How can one small protein satisfy a surface that mixes greasy patches with charges of both signs? Nonpolar side chains gain from being buried, while charged and polar ones pay for losing water unless they find a partner. The target here, an HTH marR-type domain-containing protein from Bacteroidota, poses this problem with a site that spans helices and loops. All the structures and binding effects described here come from computation, and none has been measured.

Target sequence: MNNNLEKLIKQSVPFSSEQMKAQLGVLYLAYCFTSSQQTHFKKYNITLQQYNILRILRGQYPKPANISLLRDRMLDKMSDASRLVNRLHKMGYVTKSPNEIDKRNADVLISEKALALLVEIDKKGLENHTLFHQLSDEEVFTFNQIVDKALGKL

Starting minibinder, 90 residues: MTKEELRVLFADAVARVRAIVAAAREAKSASKAVMSELQSLLFTIAYARQQIIDIDAEDAEDNSEEHARLRKEKFESQVAVLQLQDRFGN

This is the structural model for those sequences.
């Protein structure tokens, strides 16, 4: 049984174009993906955004990363990296040291507690690809080609 | 904008929408200029709502149920904006 996009977003009138329908479809898929991952990280009492910060910091370990590097590497550019780091510091997952040149650009280092947390999460795995489990391999390949084409004109 | 400023923006826009709708019902009509103003006000309401949601999400600390609720509200507001743009021919 197919979930019609119109039903899922309570669309009461026809879309003006297939392009508009596609925009809403992308928005809905992104919401579904984010919601699935957030539910997964709830088990560890962290958010998806906090997990992503910790992943970036582990990639720099044993070197610290500053706030600017974290902003640059974050997928969700709307997230406040400084506030997320402050929350992680309160939880004991990172340490902070002032950047003497620019105090807003603190140096951040992942803690051993957080490294252990990431090992536990990695052991269980992420089910990121389960969103597309209803699609054939050919359909996923075609989807990736369509996305590449859409992004190639940005 | 502060959360206080956003609440004022939201309340003013809602009050203006109510006034427009009341006047249109009494006159049993609405001009193109009135409909354009209504569209602009509905976008302002959605903007203020989305900004307040972002502030509330930052303030929710580790409350995963509140984060999920706010994420859903933001998604629904984003959908409504696109549906509104589509309805008004943009």
């Amino acid at each position: 049984m197919n979930n019609n996009l119109e039903k899922l977003i309570k669309q009461s009138v026809p879309f003006s174009s297939e392009q508009m329908k596609a925009q809403l479809g992308v928005l809905y898929l992104a919401y579904c993906f984010t919601s699935s991952q957030q539910t997964h990280f709830k088990k560890y009492n962290i958010t998806l955004q906090q997990y992503n910060i910790l992943r970036i910091l582990r990639g720099q370990y044993p070197k610290p990363a500053n706030i600017s590097l974290l902003r640059d590497r974050m997928l969700d550019k709307m997230s406040d990296a400084s506030r997320l780091v402050n929350r992680l510091h309160k939880m004991g997952y990172v340490t902070k040291s002032p950047n003497e040149i620019d105090k807003r650009n603190a140096d951040v280092l992942i803690s051993e507690k957080a490294l252990a947390l990431l090992v536990e999460i990695d052991k269980k795995g992420l089910e990121n690809h389960t969103l597309f489990h209803q699609l054939s391999d050919e359909e996923v390949f075609t989807f990736n080609q369509i996305v590449d084409k859409a992004l190639g004109k940005l | 904008m502060t959360k206080e400023e956003l609440r004022v923006l939201f309340a003013d826009a809602v009050a203006r929408v109510r006034a427009i709708v009341a006047a249109a019902r009494e006159a049993k009509s609405a001009s193109k200029a009135v409909m354009s103003e209504l569209q602009s006000l509905l976008f302002t309401i959605a903007y203020a709502r989305q900004q307040i949601i972002d502030i509330d999400a930052e303030d929710a600390e580790d409350n995963s149920e509140e984060h999920a609720r706010l994420r859903k509200e933001k998604f629904e507001s984003q959908v409504a904006v696109l549906q509104l743009q589509d309805r008004f021919g943009n």

In the starting model, helix 3 of the binder lies along the target's L24, L27, Y28 and Y31. Acidic residues in helix 2 and the following loop face the target's R83 and R87. Each mutant makes one edit to the running best and is compared with it.

The first mutant changes F to H at position 75, in helix 3, and is predicted to bind far better. Histidine keeps a flat ring but is smaller and more polar, and it rests against the same target residues as phenylalanine did: L27, Y28 and Y31. The larger change lies elsewhere. The binder shifts, bringing its F43 and A46 against the target's M78 and its Q50 against the target's D76. The gain may come from this engagement of helix 2, though the local contacts do not explain the shift. H75 joins the running best.

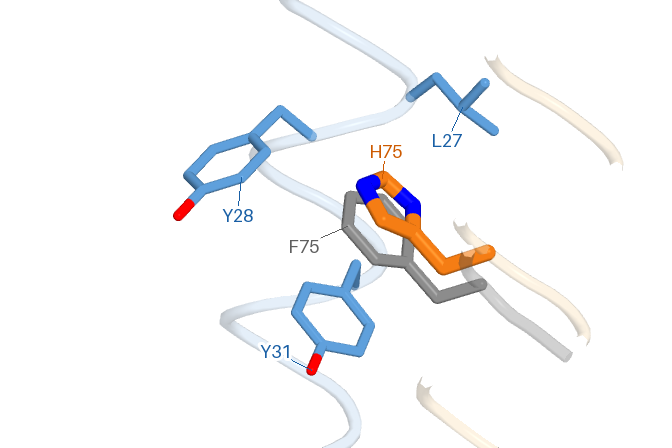
F to H at binder position 75 beside target L27, Y28 and Y31, with the old side chain gray, the new one orange and target residues blue. Each close-up shows one of several predicted models, with close polar atoms joined by dashes; some don't hold up in repeat predictions, and the text doesn't count them.

Changing A to G at position 60, in the loop between helices 2 and 3, leaves the binder far less likely to bind, by the model. The alanine methyl leans on the target's R87, which glycine hardly reaches, and the binder's R71 also loses touch with the target's T34. Glycine removes a little packing surface and makes a backbone more flexible, and either could be costly. A60 stays.

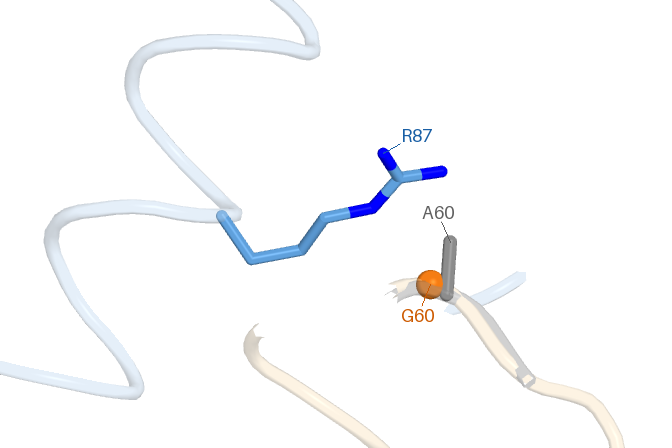
A to G at binder position 60, with target R87.

With D to N at position 54, in helix 2, predicted binding is far worse. Aspartate nestles against the target's S79, D80 and L84 and hydrogen bonds to the backbone of D80, whereas asparagine only grazes this region. The binder's Q50 and Q51 lose hydrogen bonds to the same target loop, and a new backbone bond from its A57 to the target's R87 does not compensate. The two side chains are nearly the same shape, so the carboxylate, a strong acceptor for backbone NH groups, probably anchors this patch. D54 is retained.

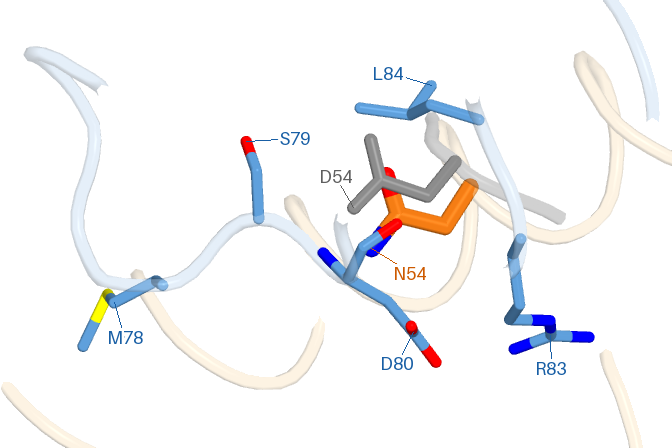
D to N at binder position 54, with target M78, S79, D80, R83 and L84.

Next comes L to K at position 82, in helix 3, which is also predicted to bind far worse. Leucine sits among the target's M20, Q23 and L24. The lysine mutant cannot be placed reliably on the target, so its contacts are unknown. A likely cause is the cost of burying a charge in a largely nonpolar patch. The leucine remains.

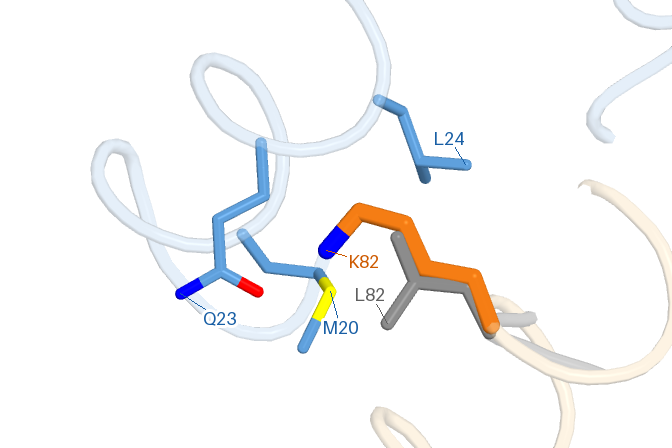
L to K at binder position 82, with the mutant laid onto the earlier design's pose beside target M20, Q23 and L24.

The edit F to W at position 43, in helix 2, leaves predicted binding about the same. Both rings lie against the target's M78, and methionine's flexible, sulfur-containing side chain generally pairs well with aromatics. The larger ring finds no additional partner, and the running best keeps F43.

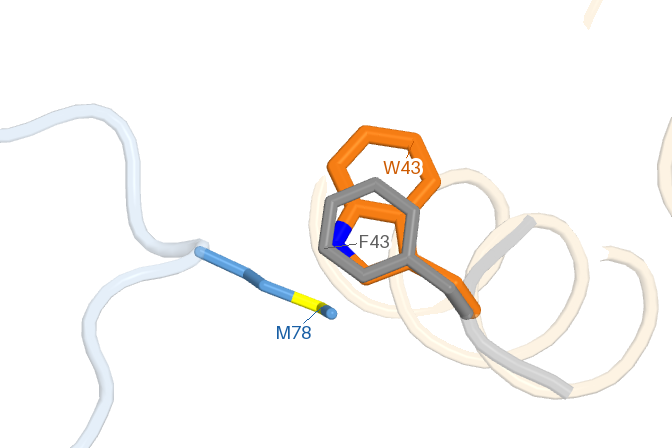
F to W at binder position 43, with target M78.

A mutant with E to L at position 58, in helix 2, is far less likely to bind, by the model. Glutamate lies along the target's R83, forms a salt bridge with it and hydrogen bonds to the target's N86. Leucine preserves only the packing against R83, which suggests that the polar tip does much of the work. The edit is dropped.

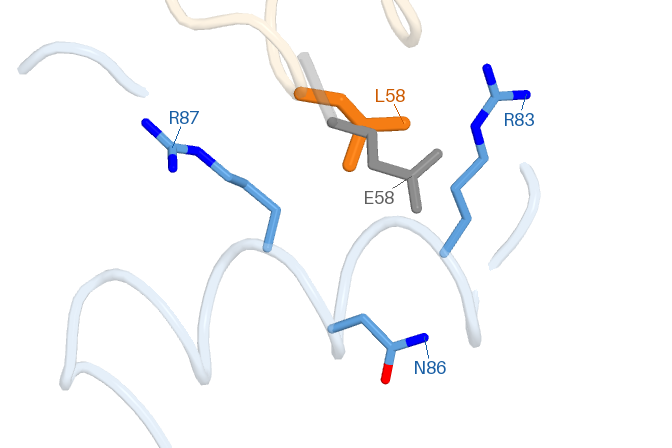
E to L at binder position 58, with target R83, N86 and R87.

When the edit is R to L at position 71, in helix 3, the prediction is for far worse binding. Both residues touch the target's Y31, T34 and S35, but leucine cannot make arginine's hydrogen bonds to the target's S35 and Q38. The binder also moves, and its F43, A46 and Q50 come away from the target's M78 and D76. In this design, the arginine may help hold the orientation that engages helix 2. The running best is unchanged.

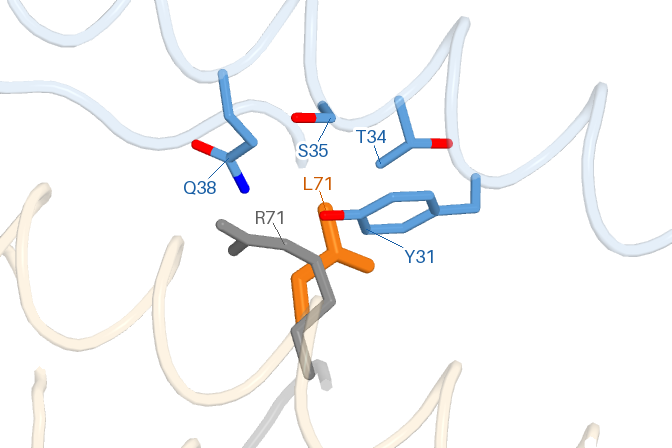
R to L at binder position 71, with target Y31, T34, S35 and Q38.

Exchanging R for K at position 87, in helix 3, gives a mutant predicted to bind far worse. The binder's arginine lies against the target's V13, while lysine makes only glancing contact, and the binder's R71 slips off the target's T34. Charge is conserved, so arginine's reach and flat guanidinium group may matter, although these small contact changes hardly account for so large a loss. Arginine is kept.

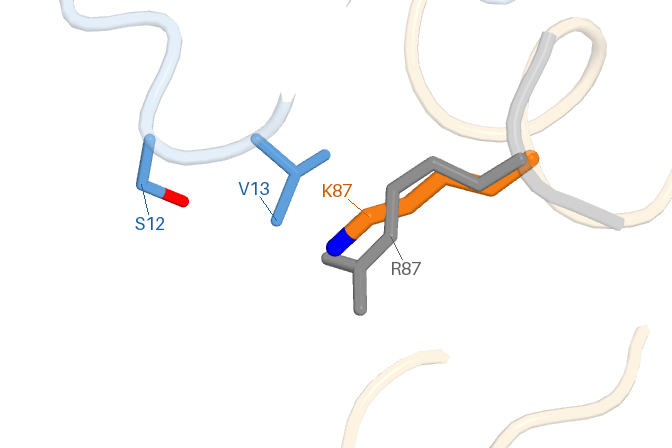
R to K at binder position 87, with target S12 and V13.

The mutant with Q to R at position 50, in helix 2, is predicted to bind better. Glutamine touches the target's D76, M78 and S79 and hydrogen bonds to S79. Arginine gives up that bond but keeps the packing, adds a salt bridge with D76 and reaches the target's Q49 with a hydrogen bond. Nearby, the binder's E58 settles against the target's N86, while its D54 loses contact with the target's S79. A long, positive side chain beside an acidic residue plausibly explains the gain, and R50 is carried forward.

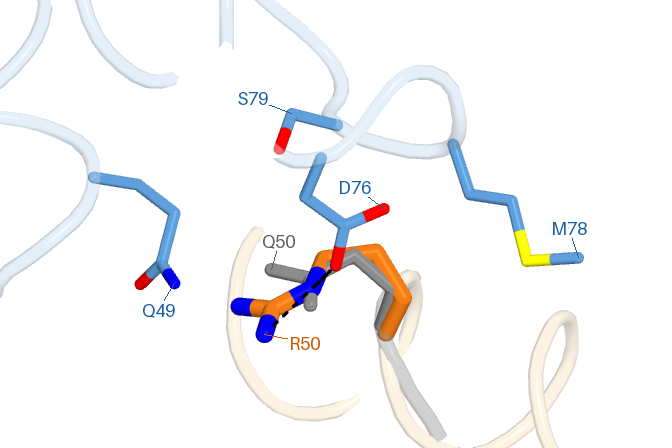
Q to R at binder position 50, with target Q49, D76, M78 and S79.

Tried on this new background, A to G at position 60 is predicted to bind worse. Again the loop all but loses its contact with the target's R87. The binder's R50 also loses its hydrogen bond to the target's Q49, and its E58 no longer packs against the target's N86. The penalty is milder than before, but both results favor alanine, which stays.

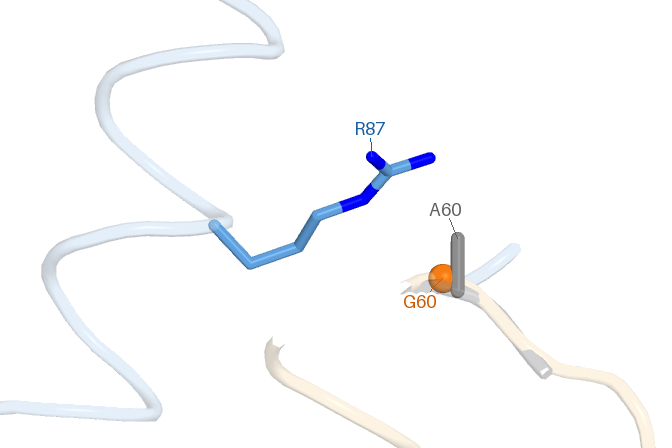
A to G at binder position 60 in the R50 design, with target R87.

After S to L at position 64, in helix 3, the binder is about as likely to bind, by the model. Serine hydrogen bonds to the target's K42, whereas leucine finds no consistent partner. Farther along, the binder's V79 gains contact with the target's L24. The serine's bond seems dispensable, perhaps because water can replace it, but the edit brings no advantage and is not kept.

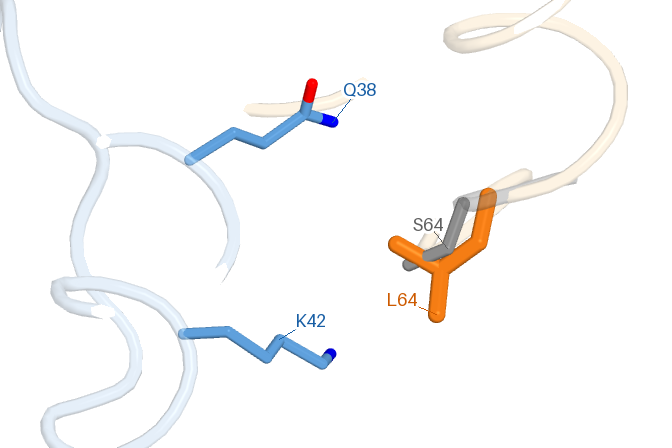
S to L at binder position 64, with target Q38 and K42.

Reversing the first edit, with H to F at position 75, makes little difference to predicted binding. Either ring meets the target's L27, Y28 and Y31, and the binder's V79 picks up the target's L24. This time the helix 2 contacts survive with phenylalanine, possibly because R50 now secures them. Histidine's earlier advantage therefore depends on the surrounding design. H75 remains in the running best.

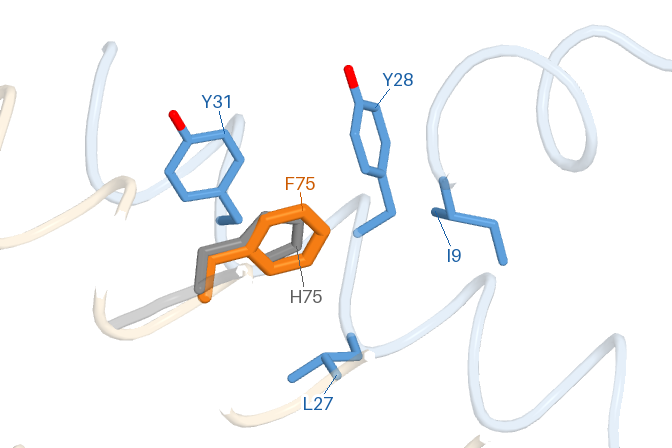
H to F at binder position 75, with target I9, L27, Y28 and Y31.

Shortening E to D at position 58 is predicted to make binding far worse. Aspartate keeps the salt bridge with the target's R83 but no longer reaches the target's N86. The binder's D54 loses its packing with the target's D80 and L84, and its I55 leaves R83, although its A57 gains a backbone bond to the target's R87. Taken with the leucine mutant, this suggests that the position needs both an acidic group and glutamate's length. E58 stays.

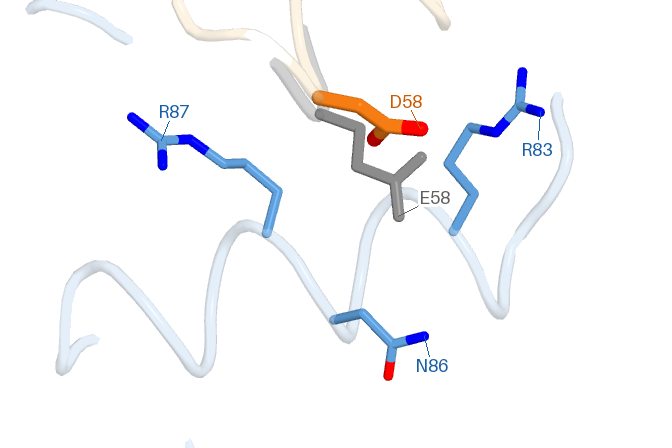
E to D at binder position 58, with target R83, N86 and R87.

The edit R to L at position 71 returns, and the mutant is more likely to bind, by the model. As before, leucine rests against the target's Y31, T34 and S35 and forfeits the hydrogen bonds to S35 and Q38. Now, however, helix 2 holds its contacts, and the binder's R49 takes up a hydrogen bond to the target's Q38. The two backgrounds differ only at position 50. A reasonable inference is that R50 steadies the pose, letting leucine supply packing without the cost of partly burying a charge. L71 enters the running best.

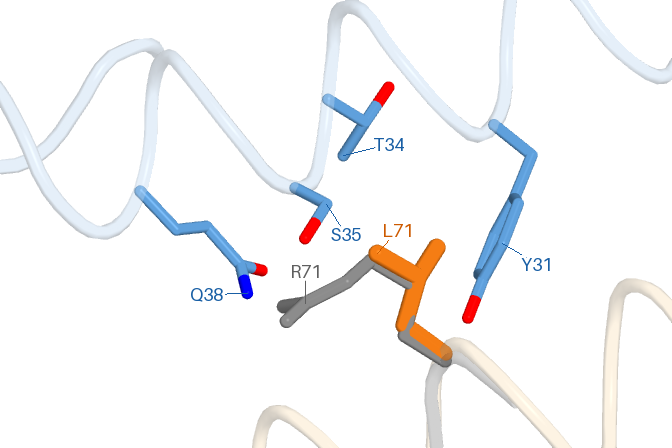
R to L at binder position 71 in the R50 design, with target Y31, T34, S35 and Q38.

With I to E at position 55, in helix 2, the binder is predicted to bind worse. Isoleucine lies against the target's R83. One might expect glutamate to pair with that arginine, but it touches the target's T47 instead. The binder's D54 loses its hold on the target's D80, and its R50 no longer packs against the target's Q49. Isoleucine probably supports the neighboring polar contacts, and it is retained.

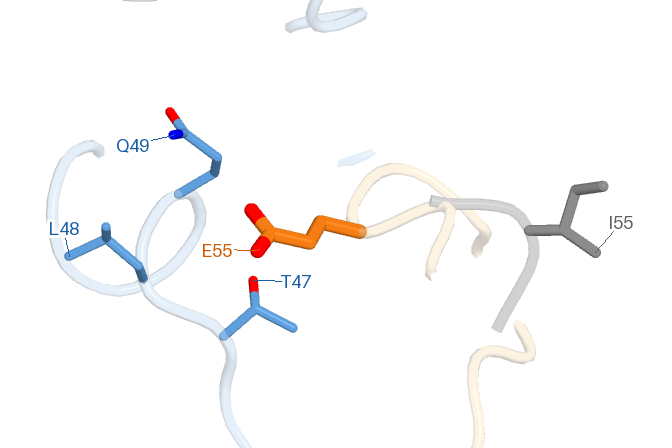
I to E at binder position 55, with the old binder laid onto the new pose beside target T47, L48 and Q49.

Predicted binding is roughly unchanged by Q to Y at position 83, in helix 3. Glutamine hydrogen bonds to the target's Q11 and to the backbone of its I9, while tyrosine only brushes the target's Q11, V13 and F15. Those bonds may be worth little more than bonds to water. The running best keeps glutamine.

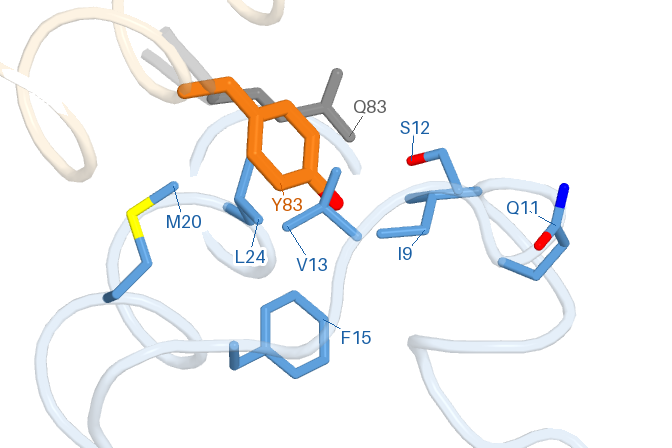
Q to Y at binder position 83, with target I9, Q11, S12, V13, F15, M20 and L24.

The edit Q to R at position 51, in helix 2, makes the design less likely to bind, by the model. Glutamine hydrogen bonds to the backbone of the target's M78. Arginine trades this for a salt bridge with the target's D80, but comes close to the target's positive R83, and the binder's D54 loses its packing with D80. Repulsion and disturbed neighbors apparently outweigh the new charge pair, so Q51 stays.

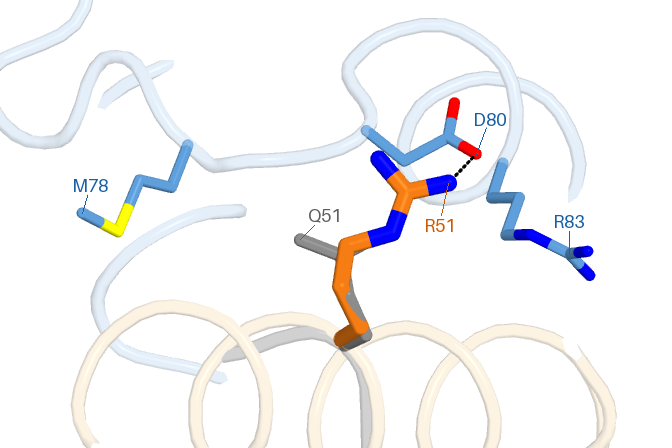
Q to R at binder position 51, with target M78, D80 and R83.

A mutant carrying F to Y at position 43 is predicted to bind about equally well. The ring still lies against the target's M78, and the hydroxyl adds no new contact. As with tryptophan, a different aromatic is tolerated without benefit, and F43 is kept.

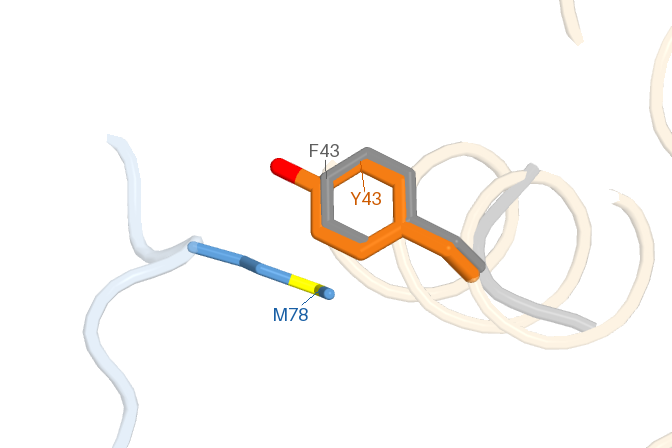
F to Y at binder position 43, with target M78.

The best design overall carries three edits: F to H at position 75, Q to R at position 50 and R to L at position 71. It is predicted to bind far better than the starting design, and its interface is modelled with confidence.

Final sequence: MTKEELRVLFADAVARVRAIVAAAREAKSASKAVMSELQSLLFTIAYARRQIIDIDAEDAEDNSEEHARLLKEKHESQVAVLQLQDRFGN

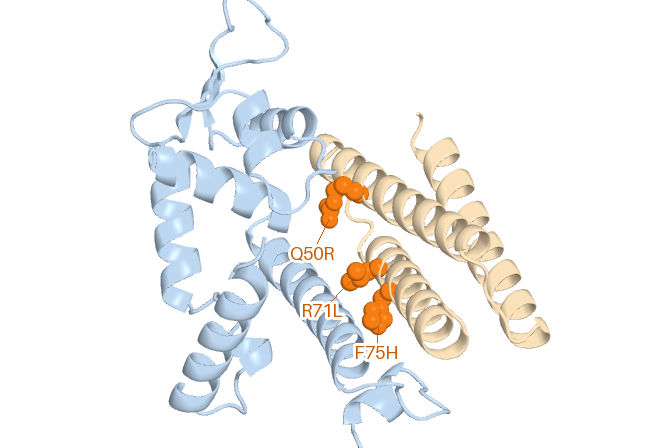
The whole final complex, with the target pale blue, the binder pale orange and the side chains that differ from the start as orange spheres.

The predictions favor a binder that grips this target with two chemically different helices. On helix 2, they favor arginine at 50 beside the target's D76, glutamine at 51 and aspartate at 54 for the backbone of the target's M78 and D80, and a full-length glutamate at 58 for its R83 and N86. Isoleucine at 55 and alanine at 60 supply packing against the target's arginines, and any of the three aromatics tried at 43 can cover its M78.

On helix 3, the predictions favor leucine at 82 against the target's M20 and L24, arginine at 87 beside its V13, and a ring at 75 against its Y28 and Y31. With R50 present, that ring can be histidine or phenylalanine, and leucine becomes preferable to arginine at 71. Binder positions 64 and 83 tolerate the substitutions tried. The models argue against lysine at 82 or 87, glycine at 60, new charges at 51 or 55, and neutralizing 54 or 58. They also show that even a conservative swap can be costly, and that an edit's value can reverse when another part of the interface changes.